Designing a minibinder for a cobalamin B12-binding domain

How does a small protein grip an exposed β-strand surrounded by charge? At this site on a cobalamin B12-binding domain-containing protein, backbone groups offer hydrogen bonds, while hydrophobic side chains lie among arginines and carboxylates. A binder must compensate for the water it displaces from those polar groups.

The target sequence is: MGKSKPSDVAIEGIPPVSEQEETKRIPERVLIGKVGLDGHDRGAKYVAHILRDAGYEVIYTGIRRTPKQIVETAIQEDVAVIGLSLLSGAHKRLLKQVMDLLKDRGAIDIVVVAGGSIPSSDIPVLKAMGIAEVFTPGVSSQSILEALASLLKARRQAA

The starting 63-residue minibinder is: PPPRRPFKEGLGIRIIFEYKGKEYAIDTPYSDPEKQAAYVRKNYGPAHSEEIDDEFYAELRAQ

Computed backbone of the complex, before any changes:
């Protein structure tokens, strides 16, 4: 039944030569979630793609997830970052619910970032809630990766 | 707390969604919906679970 496989030439990575370096290879985990009615949201799926290619483990939650479900999944999967793609006018309410739930669960070490159709004028209130970064629709993959790397470095230093 | 479920080497995306009242957590190397569906069909198709039918793949693609 599984004897014949599609031809799959493994991409050879740079081989590690030390067990000390193996402990540094435990990838950090990022939850990417989307809310509202978005089918093929370029932002969420694209971000999942660039994070996977950069070596992160990506937890991709599907559509129709509530803030409670997102937070429960984030804790159960032990993620370092929750990234939410928001395509509706409910972004402030939804993000506040997520932040409040994280506080209630004693999980405020989880970093929350947001992207999608968020008006620039709302960024200050979102950051006051504890949202660590807000990405605009035109943000480059490089900028996303640099911001996440910086946020994760700060998270490790605070631990 | 129980240890988090590890990813199999080379599978860097876990898709979590609901289908017919049941939650699925499926590991895949792909973010592209069509590649995800093909991967899941090959590795989690009817030979692995009676609950995985054609409608399941349509729902997966819609995530």
């Amino acid at each position: 039944m599984g004897k014949s496989k599609p031809s799959d030439v493994a991409i050879e990575g740079i081989p590690p030569v030390s067990e000390q370096e193996e402990t540094k290879r435990i990838p950090e985990r990022v939850l990417i979630g989307k809310v509202g009615l978005d089918g093929h949201d370029r932002g969420a799926k694209y971000v999942a793609h660039i994070l996977r290619d950069a070596g992160y483990e990506v937890i991709y939650t599907g559509i129709r997830r509530t803030p409670k479900q997102i937070v429960e999944t984030a804790i159960q999967e032990d993620v370092a970052v929750i990234g939410l793609s928001l395509l509706s006018g409910a972004h402030k309410r939804l993000l506040k619910q997520v932040m409040d739930l994280l506080k209630d669960r004693g999980a405020i070490d989880i970093v929350v970032v947001a992207g999608g159709s968020i008006p620039s004028s709302d960024i200050p209130v979102l950051k006051a809630m504890g949202i660590a970064e807000v990405f605009t629709p035109g943000v480059s993959s490089q900028s996303i990766l640099e911001a996440l790397a910086s946020l994760l470095k700060a998270r490790r230093q605070a631990a | 707390p129980p240890p988090r479920r590890p990813f199999k080497e080379g599978l860097g995306i876990r898709i979590i969604f609901e289908y017919k009242g049941k939650e699925y957590a499926i590991d895949t190397p792909y973010s592209d919906p069509e590649k995800q569906a093909a991967y899941v069909r090959k590795n989690y198709g009817p030979a692995h679970s009676e609950e995985i039918d054609d409608e399941f793949y349509a729902e997966l693609r819609a995530q």

All structures here, and the effect of every sequence change, come from computation rather than measurement. In the starting model, the binder's first strand pairs with target V58, Y60 and G62, and its N-terminal loop lies across target R29, E57 and D78. Each mutant is made from the running best, which begins as this design.

1. Q: What happens with I13Y, in the binder's first strand?

A: Predicted affinity decreases sharply. I13 rests against target R52, whereas the tyrosine mutant has no reliable bound pose. A compact, β-branched side chain may fit here better than a long aromatic one.

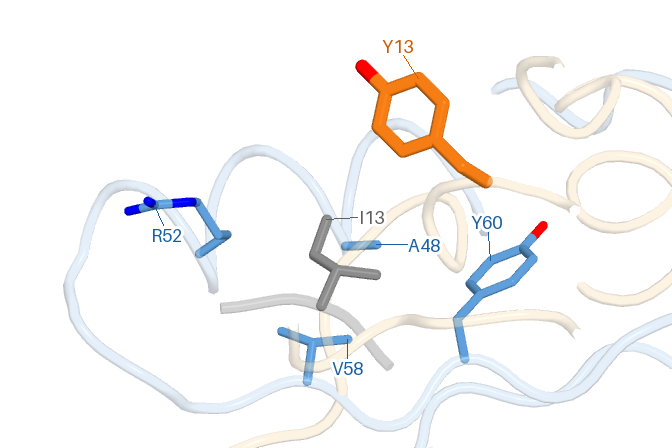
I13Y is laid onto the earlier pose near target A48, R52, V58 and Y60, with the old side chain gray, the new one orange and target residues blue. Each close-up shows one of several predicted models, with close polar atoms joined by dashes; the description keeps to bonds found in a majority of the models.

2. Q: How does R5W/R14G, which alters the N-terminal loop and the first strand, fare?

A: It is predicted to bind far worse. Binder R5 hydrogen-bonds to target R29 through its backbone. Binder R14 pairs with target V58 and Y60, lies against I59 and forms a salt bridge with E77. The mutant cannot be placed with confidence. Glycine removes a side chain and may loosen the strand, but tryptophan could also be responsible.

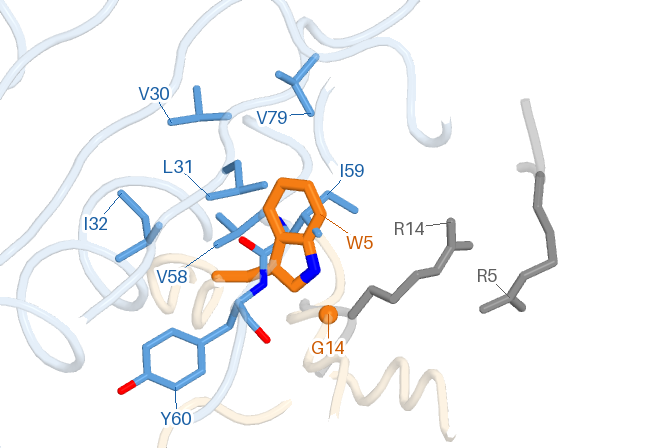
R5W/R14G is overlaid on the earlier pose, with target residues including V30, L31, I59 and Y60.

3. Q: What about P3K/R5A, both in the N-terminal loop?

A: The modelled interface improves, and this mutant becomes the running best. Binder P3 has no steady contact, but K3 lies against target D78, a plausible partner for lysine. A5 keeps the backbone bond to target R29, which needs no arginine side chain. The backbones of binder P1, P2 and R4 also gain hydrogen bonds to target Q76. The loop seems to settle more closely, although neither mutation can be credited alone.

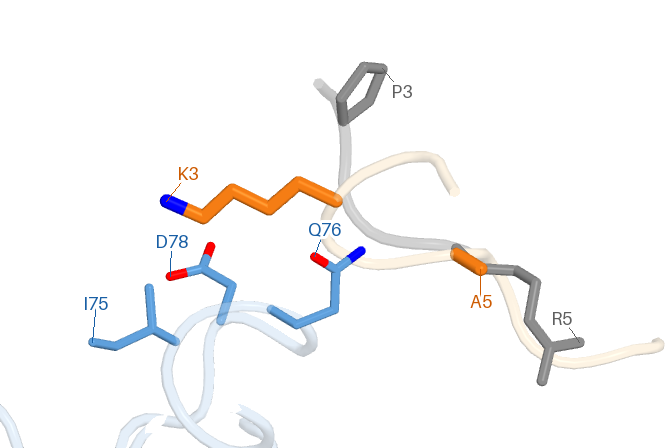
P3K/R5A is shown with target I75, Q76 and D78.

4. Q: What does A5Y do in that same loop?

A: It is expected to hurt badly. Alanine makes its backbone bond to target R29, while tyrosine leaves no dependable pose. Since both arginine and alanine are accommodated, the likely difficulty is a broad, rigid ring rather than length. That reading also fits the tryptophan mutant.

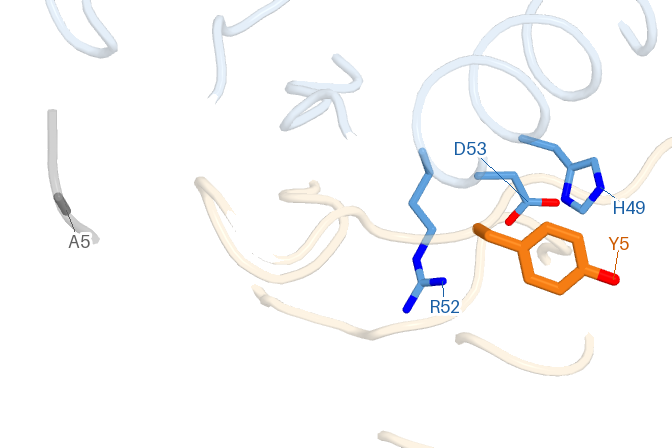
A5Y is superimposed on the earlier pose, with target H49, R52 and D53.

5. Q: Suppose the first strand takes R14H/F17Q. What follows?

A: Predicted affinity falls steeply. Binder R14 reaches target E77, and F17 only grazes target R65; the mutant's placement is too uncertain to assign contacts. Histidine is shorter than arginine and mostly neutral, so it probably cannot replace the salt bridge. Losing phenylalanine might also disturb the binder's fold.

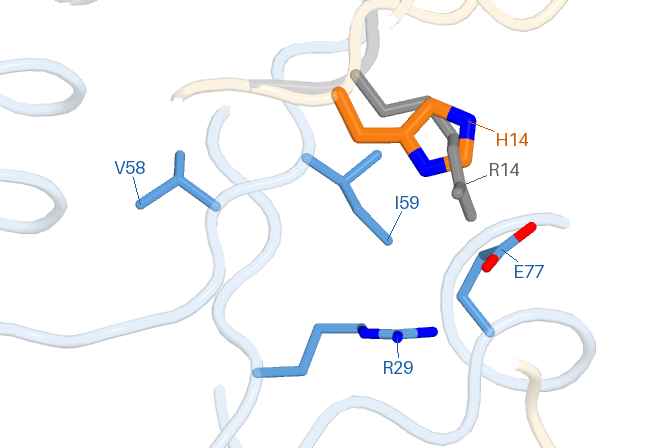
R14H is shown with target R29, V58, I59 and E77.

6. Q: What is the effect of R4Q/I16V, in the N-terminal loop and first strand?

A: The modelled interface deteriorates greatly. Binder R4 forms a salt bridge with target E57, bonds to the backbones of target P27 and D78, and lies against target R29, E77 and D78. Q4 retains only the E77 contact and the backbone pairing with target Q76, and binder P1 and P2 let go of Q76. V16 preserves the strand pairing but touches target T73 instead of I59 and E77. Either set of changes could matter.

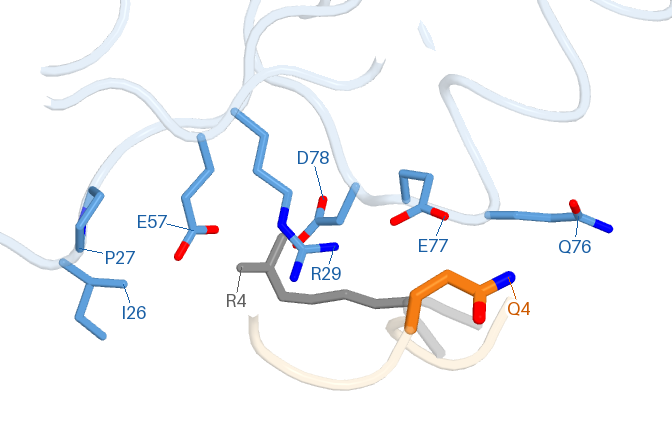
R4Q appears among target P27, R29, E57, Q76, E77 and D78.

7. Q: F7H exchanges one ring for another in the N-terminal loop. With what result?

A: The mutant is predicted to bind worse. Binder F7 covers target R29, E57 and I59, whereas histidine touches target E57 and V58. Binder I13 gains a contact with V58, but P1 and P2 lose their bonds to target Q76, and R4 its bond to target P27. The larger, less polar ring probably covers this patch better and steadies the loop.

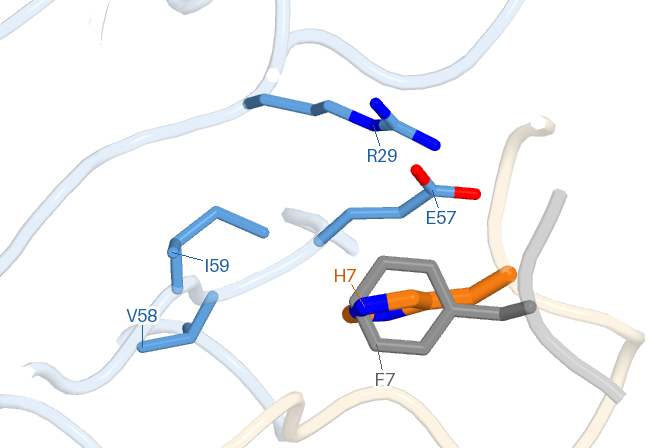
F7H is shown beside target R29, E57, V58 and I59.

8. Q: What if the loop gains an arginine and the first strand gives one up, as in K3R/R14Q?

A: Predicted affinity decreases by a large margin. The running best has K3 against target D78 and R14 bridging to target E77, but no trustworthy pose emerges for the mutant. K3R conserves charge, so suspicion falls more on the neutral Q14, though the pair does not separate them.

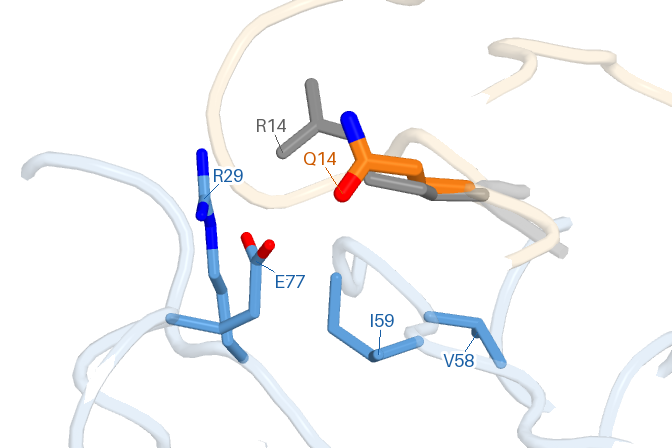
R14Q is placed on the earlier pose near target R29, V58, I59 and E77.

9. Q: How does R14E/A62L, in the first strand and second helix, turn out?

A: It is expected to hurt severely. Binder R14 sits near both target R29 and E77, while A62 only brushes target I63. With no convincing pose, the new contacts are unknown. Glutamate might attract R29, but it would repel E77. Every mutant lacking R14 so far fares badly, although each carries a second mutation.

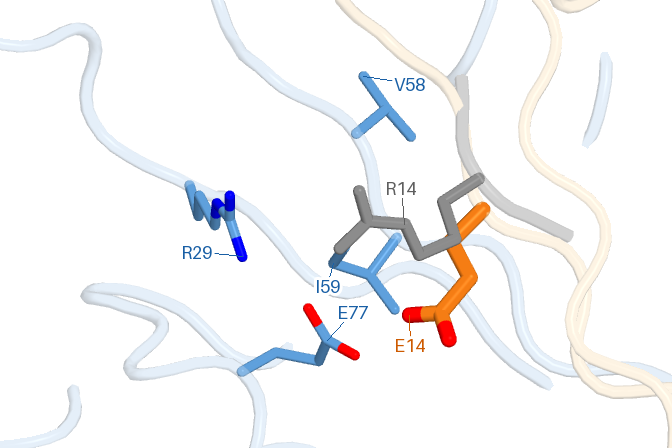
R14E is overlaid on the earlier pose beside target R29, V58, I59 and E77.

10. Q: What comes of A47E/Q63A, in the first helix and at the C-terminus?

A: The modelled interface deteriorates. Binder position 47 has no steady target contact before or after. Binder Q63 lies against target G62 and hydrogen-bonds to target K45 and the backbone of target I63. Alanine trades all this for a backbone bond to target Y60, which suggests that the terminal side chain is useful.

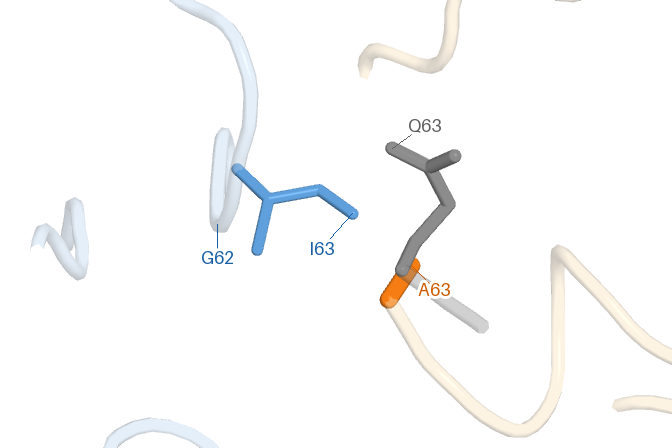
Q63A is shown with target G62 and I63.

11. Q: Two binder loops change in G10P/S31A. What is the outcome?

A: Predicted binding is much worse. The backbone of G10 bonds to target R52, while S31 touches target H49 and bonds to the backbone of target K45. The mutant finds no well-defined position. Proline restricts the backbone and alanine lacks serine's hydroxyl, so either could be the cause.

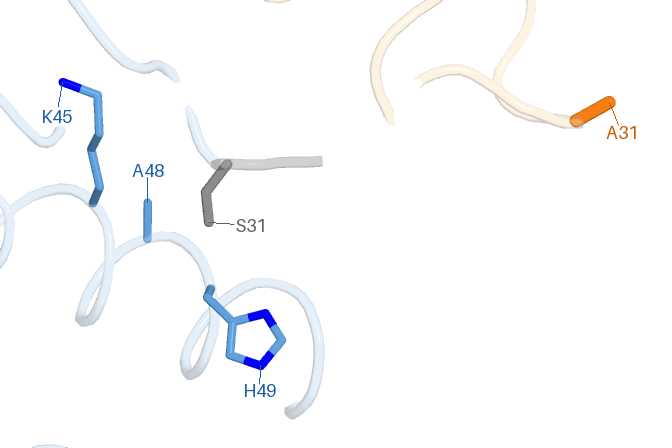
S31A is laid onto the earlier pose near target K45, A48 and H49.

12. Q: What does Q63D do at the binder's C-terminus?

A: Predicted affinity drops sharply. Aspartate keeps the hydrogen bond to the backbone of target I63, but loses the contacts with target G62 and K45. Its shorter reach, or the extra charge beside the terminal carboxylate, may suit this target loop poorly.

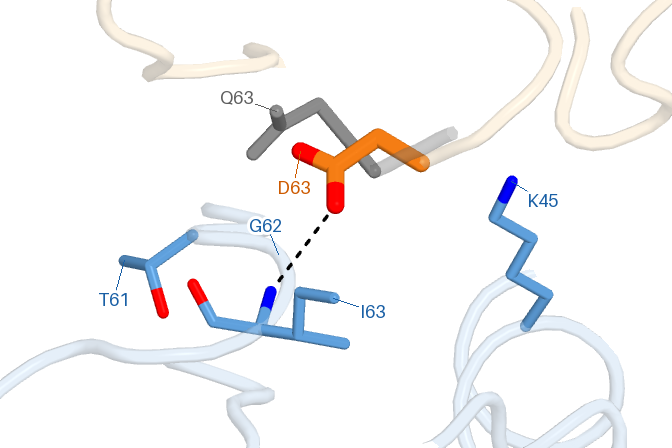
Q63D is shown among target K45, T61, G62 and I63.

13. Q: And A47E by itself, in the first helix?

A: It is expected to help, and it joins the running best. Neither alanine nor glutamate touches the target steadily, so contacts do not explain the gain. The result does point to Q63A as the harmful part of mutant 10.

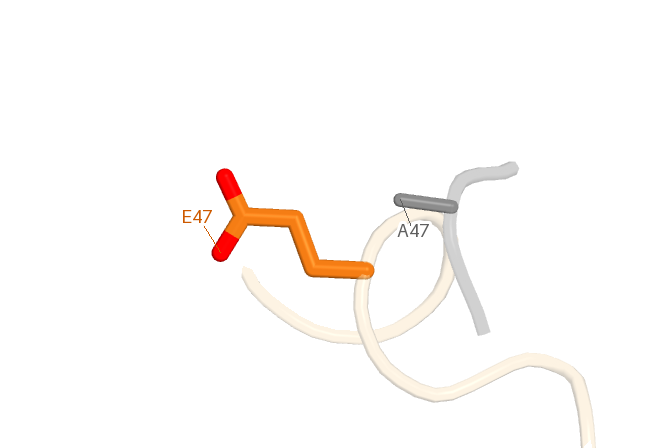
A47E is shown with no target residue close enough to draw.

14. Q: What happens with P6E/E23Q, in the N-terminal loop and second strand?

A: The modelled interface deteriorates badly. Binder E23 forms a salt bridge with target R65, which neutral Q23 scarcely reaches. E6 loses proline's faint contact with target R29, and binder P1, P2 and R4 lose their bonds to target Q76. New backbone bonds from binder P29 to target R52 and binder Q63 to target Y60 do not compensate. The missing charge and a looser loop are both plausible causes.

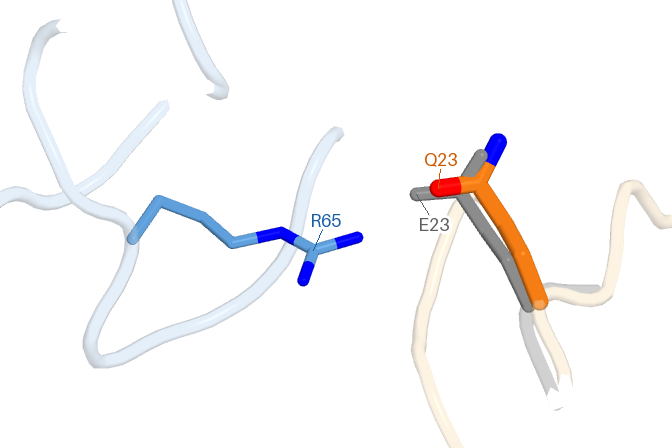
E23Q is shown with target R65.

15. Q: How does R4Q/P29Y, with mutations in separate binder loops, compare?

A: It is predicted to bind far worse. Binder P29 only skims target R52, whereas Y29 rests on it and bonds to it through the backbone; binder G10 loses its own bond there. Binder Q63 gains a bond to target Y60. Meanwhile Q4 loses the salt bridge to target E57 and the bonds to target P27 and D78, and binder P1 and P2 release target Q76. The resemblance to mutant 6 implicates R4Q without isolating it.

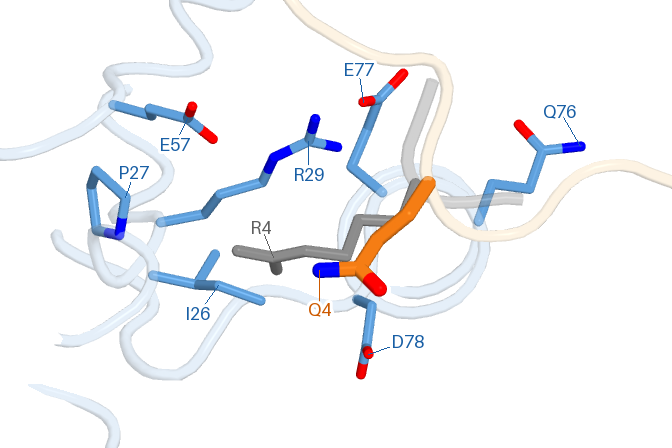
R4Q is drawn with target I26, P27, R29, E57, Q76, E77 and D78.

16. Q: What results from G12S/I52M, in the first strand and a later loop?

A: Predicted affinity increases, and both mutations enter the running best. S12 keeps glycine's backbone pairing with target V58, and binder position 52 has no steady contact either way. Binder P29 takes over from G10 in bonding to target R52, and Q63 gains a bond to target Y60. Serine may favor the strand conformation, but the contacts do not reveal which mutation helps.

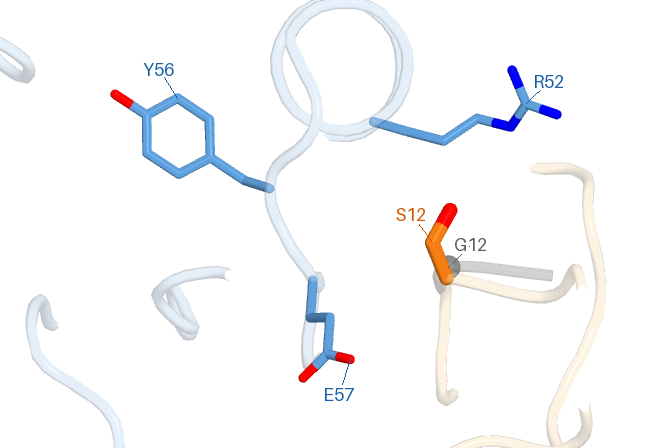
G12S is shown near target R52, Y56 and E57.

The best design overall carries P3K/R5A/G12S/A47E/I52M. It has a confidently modelled interface and is predicted to bind far better than the start.

Its sequence is: PPKRAPFKEGLSIRIIFEYKGKEYAIDTPYSDPEKQAAYVRKNYGPEHSEEMDDEFYAELRAQ

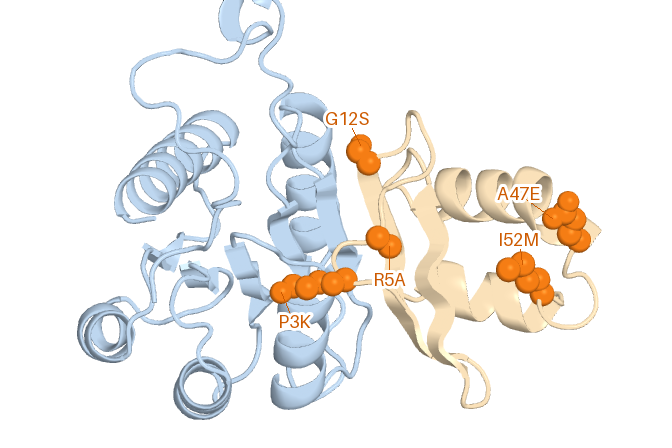
The final complex has the target in pale blue and the binder in pale orange, with side chains that differ from the start as orange spheres.

What, then, does this target want? The predictions favor a binder strand whose positions 12, 14 and 16 pair with target V58, Y60 and G62, with isoleucines at 13, 15 and 16 against target R52, Y60 and I59. Around it they favor complementary charges: binder R4 for target E57, binder R14 for target E77 and binder E23 for target R65, although the evidence for each comes from paired mutations.

They also favor phenylalanine at binder position 7, glutamine at 63, and an N-terminal loop whose backbone reaches target Q76. They argue against tyrosine at binder positions 5 and 13, histidine at 7, a shorter side chain at 63, and the combination G10P/S31A.